# Designing a minibinder against the putative NAD(P)H-dependent FMN-containing oxidoreductase ywqN

Target sequence: MKILFVNGSPNKKGNTAQLAAALLEGKEYETLNLVDYRINVYGQELPGDQLDEVLAKIKGADVLVIGSPLYWHNICGSVRTLLDRFYGPVESGSLKGKLFFLFQGAAPEKWMLEAGDYTMRRFASLYGLSYEGMATNRKEAVRLSAMDLQSKCNSS

Starting binder: MLKEEEFTPEEKAIAQKVKDGDNHIYDLIHFKTNEQLKEWLEDNRYSEKDIKAIIELVEKIKQ

Folding the sequences together gives this model.
Amino acid sequence: MKILFVNGSPNKKGNTAQLAAALLEGKEYETLNLVDYRINVYGQELPGDQLDEVLAKIKGADVLVIGSPLYWHNICGSVRTLLDRFYGPVESGSLKGKLFFLFQGAAPEKWMLEAGDYTMRRFASLYGLSYEGMATNRKEAVRLSAMDLQSKCNSS
Amino acid sequence: MLKEEEFTPEEKAIAQKVKDGDNHIYDLIHFKTNEQLKEWLEDNRYSEKDIKAIIELVEKIKQ
């Protein structure tokens, strides 16, 4: 089972990454820090675009965890840009596996969290991922892990 | 409200620790109580020393 954490934060050891560590405690996973990649905004044709490399890693994962800090009331720009760039090179329904969303912010309004959750649910639905839910704090991440990352044979 | 350019070197270091944690010190003023802020900081594994300094800076900003 290949688990990929896509980190939208510019801080590789920030609160978003710590939330992923809580969700994935005791599991091996690869981290893809978007800050290390050049991904053109949708419609840009600047040289050095690394989208294909990032998409290959995403397509190879059985469990996808996307983490974003809450910036300007929404998902951060790196995550937003990545989602936009699926349009075209990724066929709808062509992905497989599970998607977990980590959305971390200081004192966020409920509507901000709901917007991020809706965005990721619709993204998952369009591309064929099973959306397992959103965690916004350590307690939620631990709960979500216990429900959805355990063997389905152990459901209660 | 205290501006970032008015921070002491120690206060700038504390603000940087919040920034390294994917947040901004000015976002923390929106917690309704210091207890809620403290709980959020503990959940994000800030040290007891840093929590005290962060809360002090937040209170100073609000003055």

Every structure and binding outcome described here is a computational prediction, not a measurement.

## N44F and R45E

The first variant swaps two binder loop residues, N44F and R45E, and predicted affinity rises. Asn44 lay against the target's Asn15, whereas the larger Phe44 also covers Gln18 and Leu19 on the same helix. Arg45 sat near a like charge, the target's Arg138; Glu45 instead rests on Gln18 and hydrogen-bonds to it through its backbone. Broader packing and relief of repulsion could both contribute, and both swaps are carried forward.

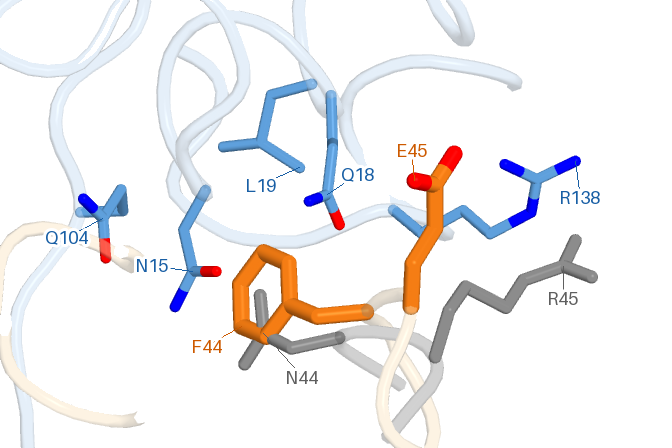
N44F and R45E near target Asn15, Gln18, Leu19 and Arg138, with old side chains gray, new ones orange and target residues blue. The close-ups each come from a single predicted structure, whose polar contacts are dashed; the text counts only contacts that most of the models share.

## D22N and H30R

Pairing D22N with H30R is predicted to weaken binding greatly, and the binder has no reliable placement. Its loop residue Asp22 had hydrogen-bonded to the target's Ser9, Asn11, Thr16 and Gln104, and to the backbone of Asn15 and Thr16. Backbone amides suit a carboxylate, so losing the charge is a plausible cause. His30, in helix 2, only grazed target Ala107, though arginine there may also cost something.

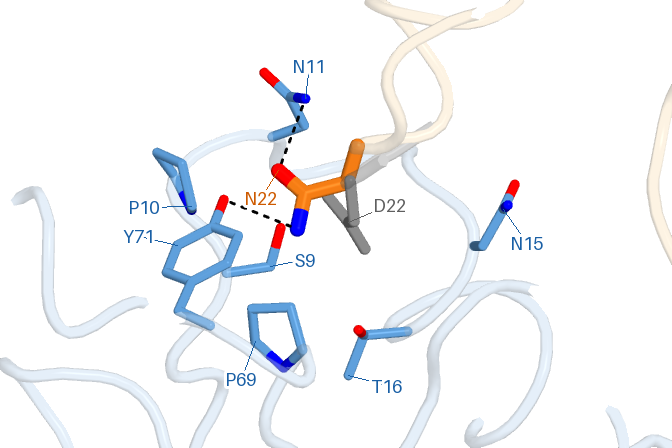
D22N among target Ser9, Asn11, Asn15 and Thr16.

## L28D and E45I

With L28D and E45I, predicted affinity falls sharply, leaving no trustworthy model of the complex. The binder's Leu28, in helix 2, hardly met target Ala106, and Glu45 lay on target Gln18. A charge in place of a helical leucine could disturb the binder's own core, but these contacts do not settle the cause.

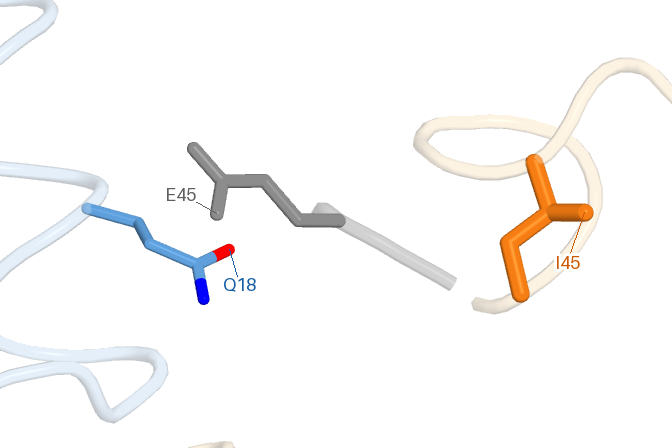
E45I beside target Gln18, with the variant overlaid on the earlier design's pose.

## N23M and L28Y

N23M with L28Y leaves predicted affinity about level. The binder's loop residue Asn23 hydrogen-bonded to target Gln104 and the Ala106 backbone; Met23 replaces those bonds with packing along Gln104, Gly105 and Ala106. Tyr28 also leans on Ala106 more than leucine did. Added packing may offset the lost polar contacts, and neither swap is kept.

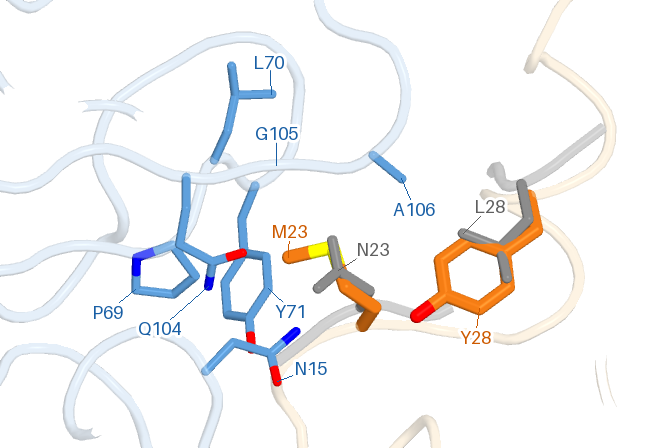
N23M and L28Y near target Gln104, Gly105 and Ala106.

## F31Y and D43S

Predicted affinity is higher with F31Y and D43S. In a binder loop, Tyr31 keeps phenylalanine's packing on target Ala106 and Ala107 and adds a hydrogen bond to the Ala107 backbone, which its hydroxyl makes possible. In helix 3, Ser43 retains aspartate's packing on target Arg138 and its bond to that backbone, and also meets Asn137.

Elsewhere, the binder's Asp20 and Gly21 gain backbone bonds to target Asn11 and Gln104, respectively, while Asp22 shifts toward Asn11. Credit cannot be divided between the swaps, and both join the best design so far.

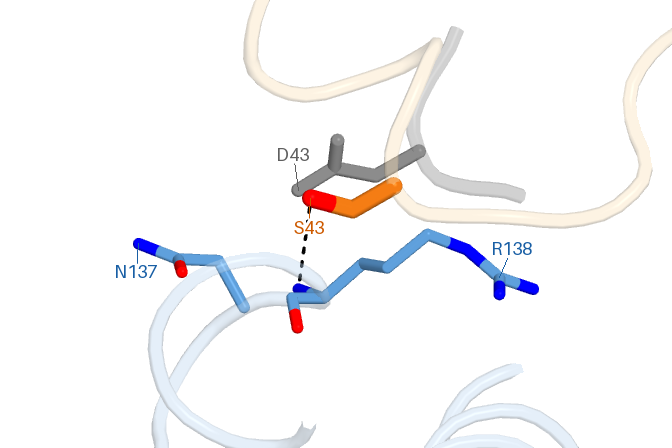
D43S beside target Asn137 and Arg138.

## N23T and E42I

The combination of N23T and E42I is expected to hurt considerably. The binder's Thr23 only brushes target Asn15 and Ala106, giving up asparagine's bonds to Gln104 and the Ala106 backbone. Unlike methionine, this short, branched residue offers little packing in return. Position 42, in helix 3, makes no consistent target contact either way, so position 23 is the likelier cause.

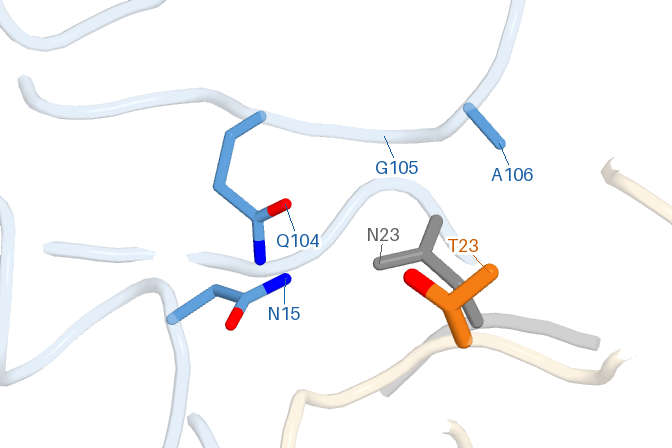
N23T near target Asn15, Gln104, Gly105 and Ala106.

## D22Y and E45A

D22Y and E45A together bring a steep fall in predicted affinity, with no dependable binding mode. In the best design so far, Asp22 hydrogen-bonds to target Ser9, Asn11 and Tyr71 and lies against Pro69. A bulky, neutral ring probably fits that polar site poorly. Alanine also removes most of the side chain that rested on target Gln18.

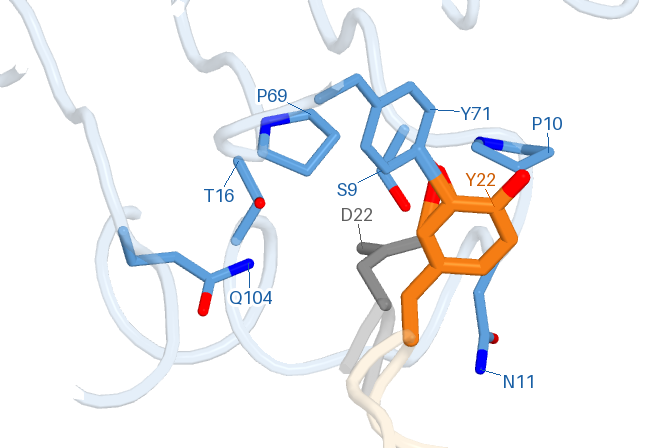
D22Y among target Ser9, Asn11, Pro69 and Tyr71.

## D20N and G21H

Two swaps in helix 1, D20N and G21H, are predicted to weaken binding markedly. The binder's Asn20 loses the backbone bond to target Asn11. His21 packs and hydrogen-bonds on target Asn15 but lacks glycine's bond to Gln104, and neighboring Asp22 loses hold of Tyr71. Making room for a side chain at position 21 may displace this whole segment.

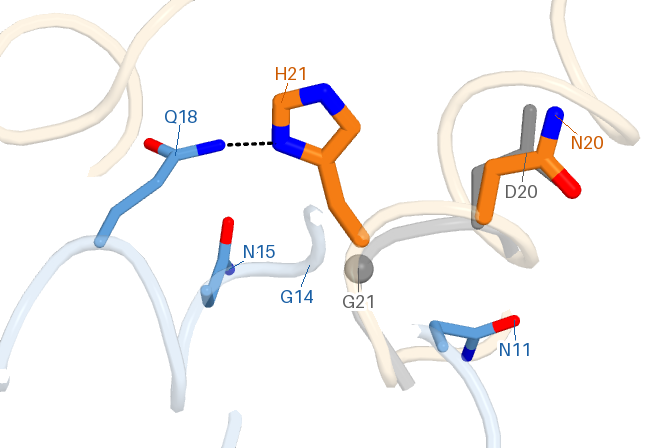
G21H and D20N near target Asn11, Gly14, Asn15 and Gln18.

## G21A and Y31L

Predicted affinity is much lower with G21A and Y31L, and the binder's position becomes uncertain. Its Gly21 had brought the backbone close to target Asn15 and Gln104, where even a methyl group may intrude. Leu31 lacks both the ring and the hydroxyl that tyrosine presented to target Ala106 and Ala107. Either swap could be responsible.

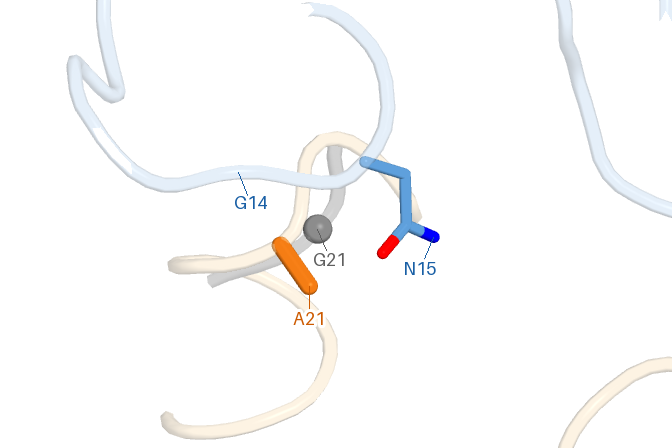
G21A beside target Gly14 and Asn15.

## D27S and F44L

Combining D27S and F44L is expected to hurt badly, and no convincing complex emerges. The binder's Asp27, in helix 2, was only at the fringe of target Ala106 and Ala107, whereas Phe44 lay on Asn15 and Leu19. Leucine may be a poor substitute for that flat ring, although an effect of Ser27 on the fold cannot be excluded.

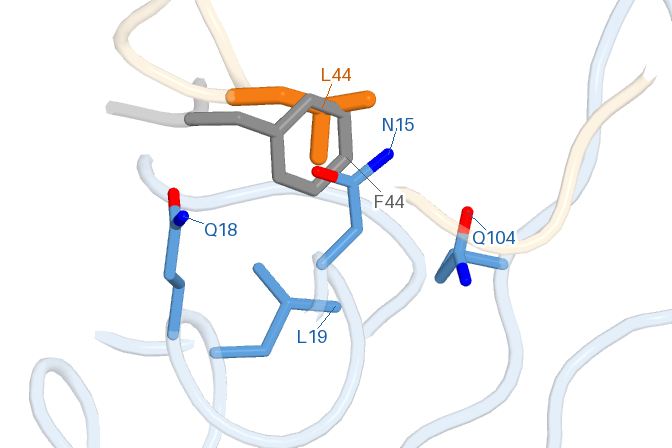
F44L near target Asn15, Gln18 and Leu19.

## S43D and F44N

S43D and F44N restore two starting residues, and predicted affinity drops a long way. The binder's Asp43 still holds target Arg138 but loses serine's contact with Asn137. Asn44 hydrogen-bonds to target Asn15 yet no longer reaches Leu19, suggesting that the bond does not repay the lost packing. Since Tyr31 and Glu45 remain, the Ser43 and Phe44 pair appears important in its own right.

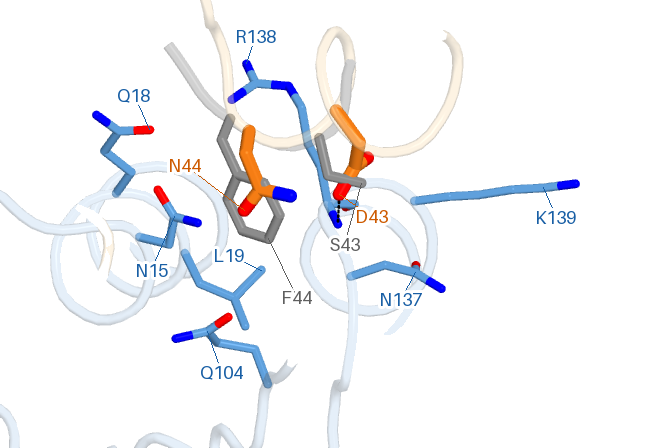
S43D and F44N near target Asn15, Leu19, Asn137 and Arg138.

## F44Y and E45R

With F44Y and E45R, binding is predicted to be far weaker, and the local contacts do not explain why. The binder's Tyr44 still covers target Asn15 and Leu19, now adding Gln18, and Arg45 meets Gln18 as glutamate did. Farther off, Gly21 loses its bond to target Gln104 and Asp22 its bond to Tyr71, so the added hydroxyl or reversed charge may alter how the binder sits.

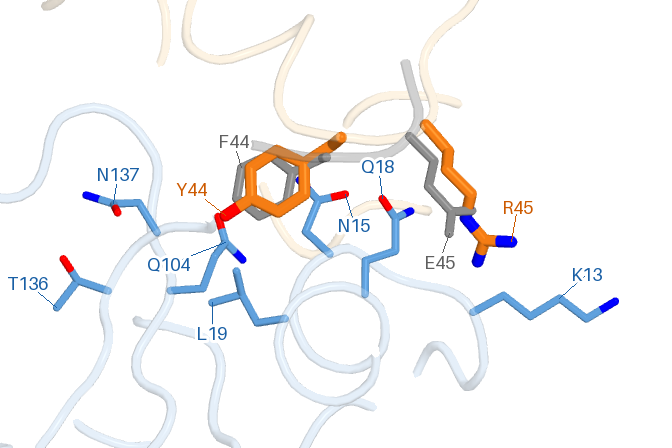
F44Y and E45R near target Asn15, Gln18 and Leu19.

## N23Q and D27E

N23Q and D27E each lengthen a side chain by one carbon, and predicted affinity falls heavily. The binder's Gln23 keeps the contacts with target Gly105 and Ala106 but misses Gln104, while Glu27 stays peripheral. Asp20 and Gly21 also lose backbone bonds to target Asn11 and Gln104. The longer amide may push this stretch out of register.

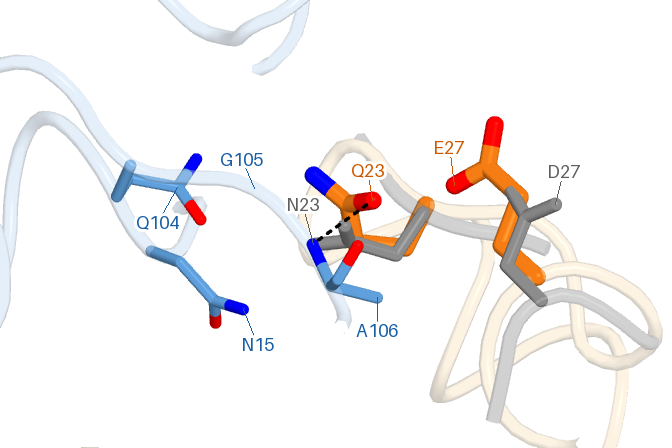
N23Q and D27E near target Gln104, Gly105 and Ala106.

## N23Y and F44K

For N23Y with F44K, predicted affinity is far lower and the binder cannot be placed with confidence. Tyrosine may be too bulky and rigid for Asn23's spot against target Gln104, Gly105 and Ala106, where flexible methionine fitted. Lysine replaces the ring on target Leu19 with a charged chain, another plausible penalty.

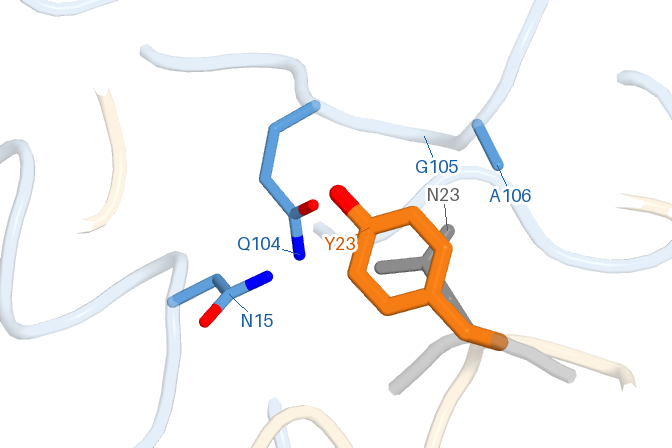
N23Y near target Gln104, Gly105 and Ala106, with the variant superimposed on the earlier design's pose.

## D22E and F44M

D22E together with F44M is predicted to weaken binding. The binder's Glu22 keeps the hydrogen bond to target Ser9 but trades those to Asn11 and Tyr71 for Thr16, Gln104 and nearby backbone. Met44 covers target Asn15 and Leu19 and extends to Gln104 and Asn137, while Glu45 forms a salt bridge with Arg138. Retaining charge and hydrophobic reach may limit the damage, but the new contacts bring no net gain.

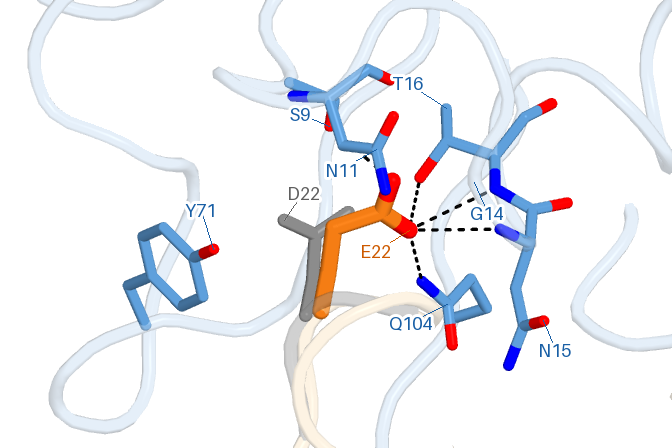
D22E among target Ser9, Asn11, Thr16, Tyr71 and Gln104.

## Y31H and F44L

A large loss of predicted affinity follows Y31H and F44L, with no credible pose. The binder's His31 offers a smaller, more polar ring for target Ala106 and Ala107, and Leu44 removes the ring from Asn15 and Leu19. Leu44 has now fared poorly with two different partners, which casts suspicion on it and leaves histidine's share unclear.

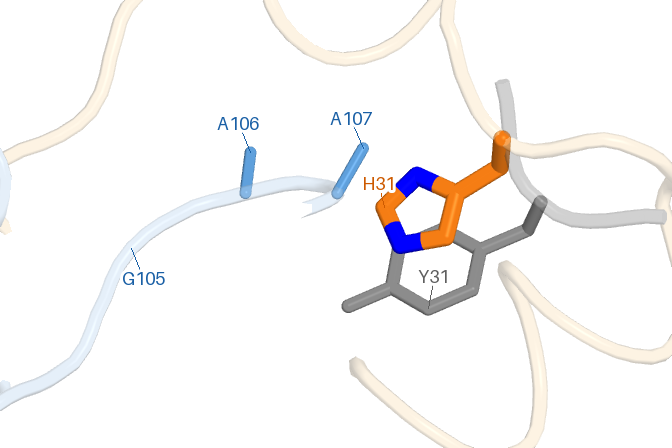
Y31H beside target Gly105, Ala106 and Ala107.

## K19Y and Y31Q

Predicted affinity is lower with K19Y and Y31Q. Binder position 19, in helix 1, only skims target Asn11 as either residue. Gln31 still touches target Ala107 but loses the bond to its backbone and the packing on Ala106, which the binder's Leu28 now contacts. The missing tyrosine seems the likelier explanation.

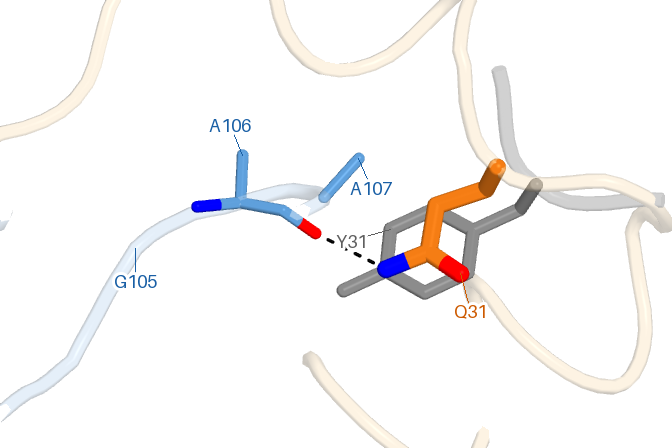
Y31Q beside target Gly105, Ala106 and Ala107.

## H30F and F44Q

H30F plus F44Q is expected to hurt severely, and the model finds no settled arrangement. The binder's His30 had little contact with target Ala107, so its part is hard to judge. Polar Gln44 is probably a poor match for target Leu19, in keeping with the asparagine and lysine variants.

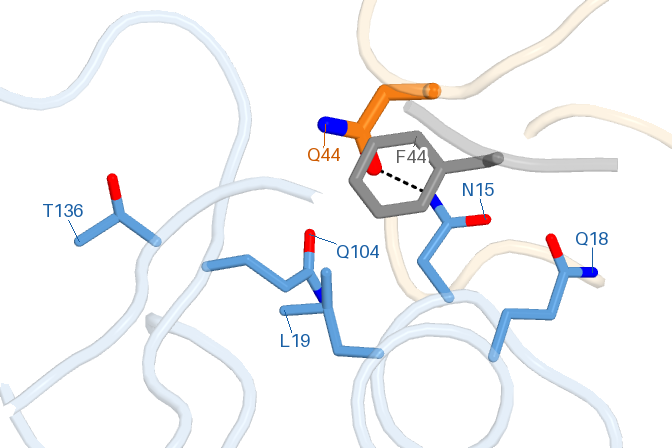
F44Q near target Asn15, Gln18 and Leu19.

## D20E and E45L

D20E and E45L make little difference to predicted affinity. The binder's Glu20 loses the backbone bond to target Asn11 and stays at the edge of the interface. Leu45 preserves both the packing on target Gln18 and the backbone bond to it, suggesting that position 45 does not need a negative charge. Neither swap is kept.

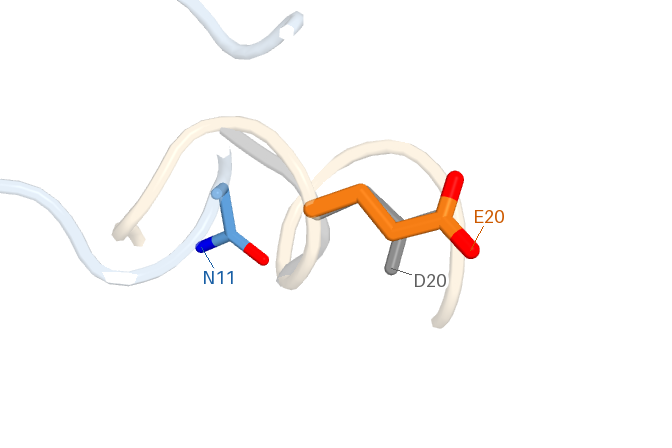
D20E beside target Asn11.

## The best design overall

The best design carries F31Y, D43S, N44F and R45E. Its predicted affinity is much higher than the starting binder's, and its interface is modelled with confidence.

Final binder: MLKEEEFTPEEKAIAQKVKDGDNHIYDLIHYKTNEQLKEWLESFEYSEKDIKAIIELVEKIKQ

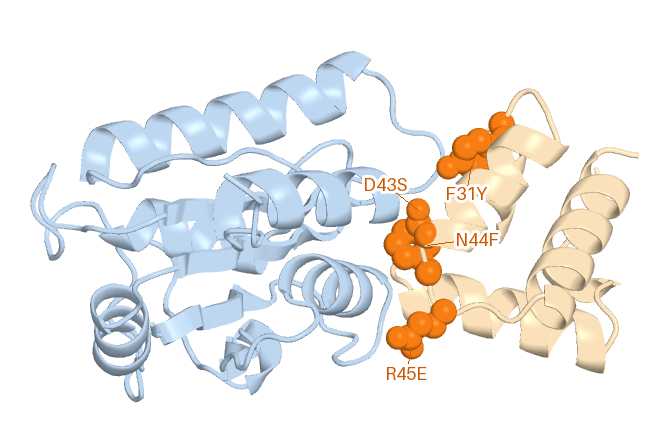
The whole final complex, with the target pale blue, the binder pale orange and side chains that differ from the start as orange spheres.

## What this target wants

The predictions favor a compact, polar segment at binder positions 21 to 23. Glycine lets the backbone approach target Asn15 and Gln104, aspartate suits the site formed by Ser9, Asn11 and Tyr71, and asparagine bridges Gln104 and the Ala106 backbone. Methionine is tolerated at 23, at least alongside Tyr28.

Around that segment, they favor tyrosine at 31 against target Ala106 and Ala107, the untested Trp40 on Gly105 and Ala106, a small serine at 43 by Asn137 and Arg138, and phenylalanine at 44 over Asn15 and Leu19. Position 45 accepts glutamate or leucine against Gln18.

The predictions argue against adding a side chain at 21, neutralizing or lengthening Asp22, placing threonine, glutamine or tyrosine at 23, removing the six-membered ring at 31, replacing Phe44 even with tyrosine, and putting arginine at 45. Because all swaps came in pairs, each single-position preference remains an inference.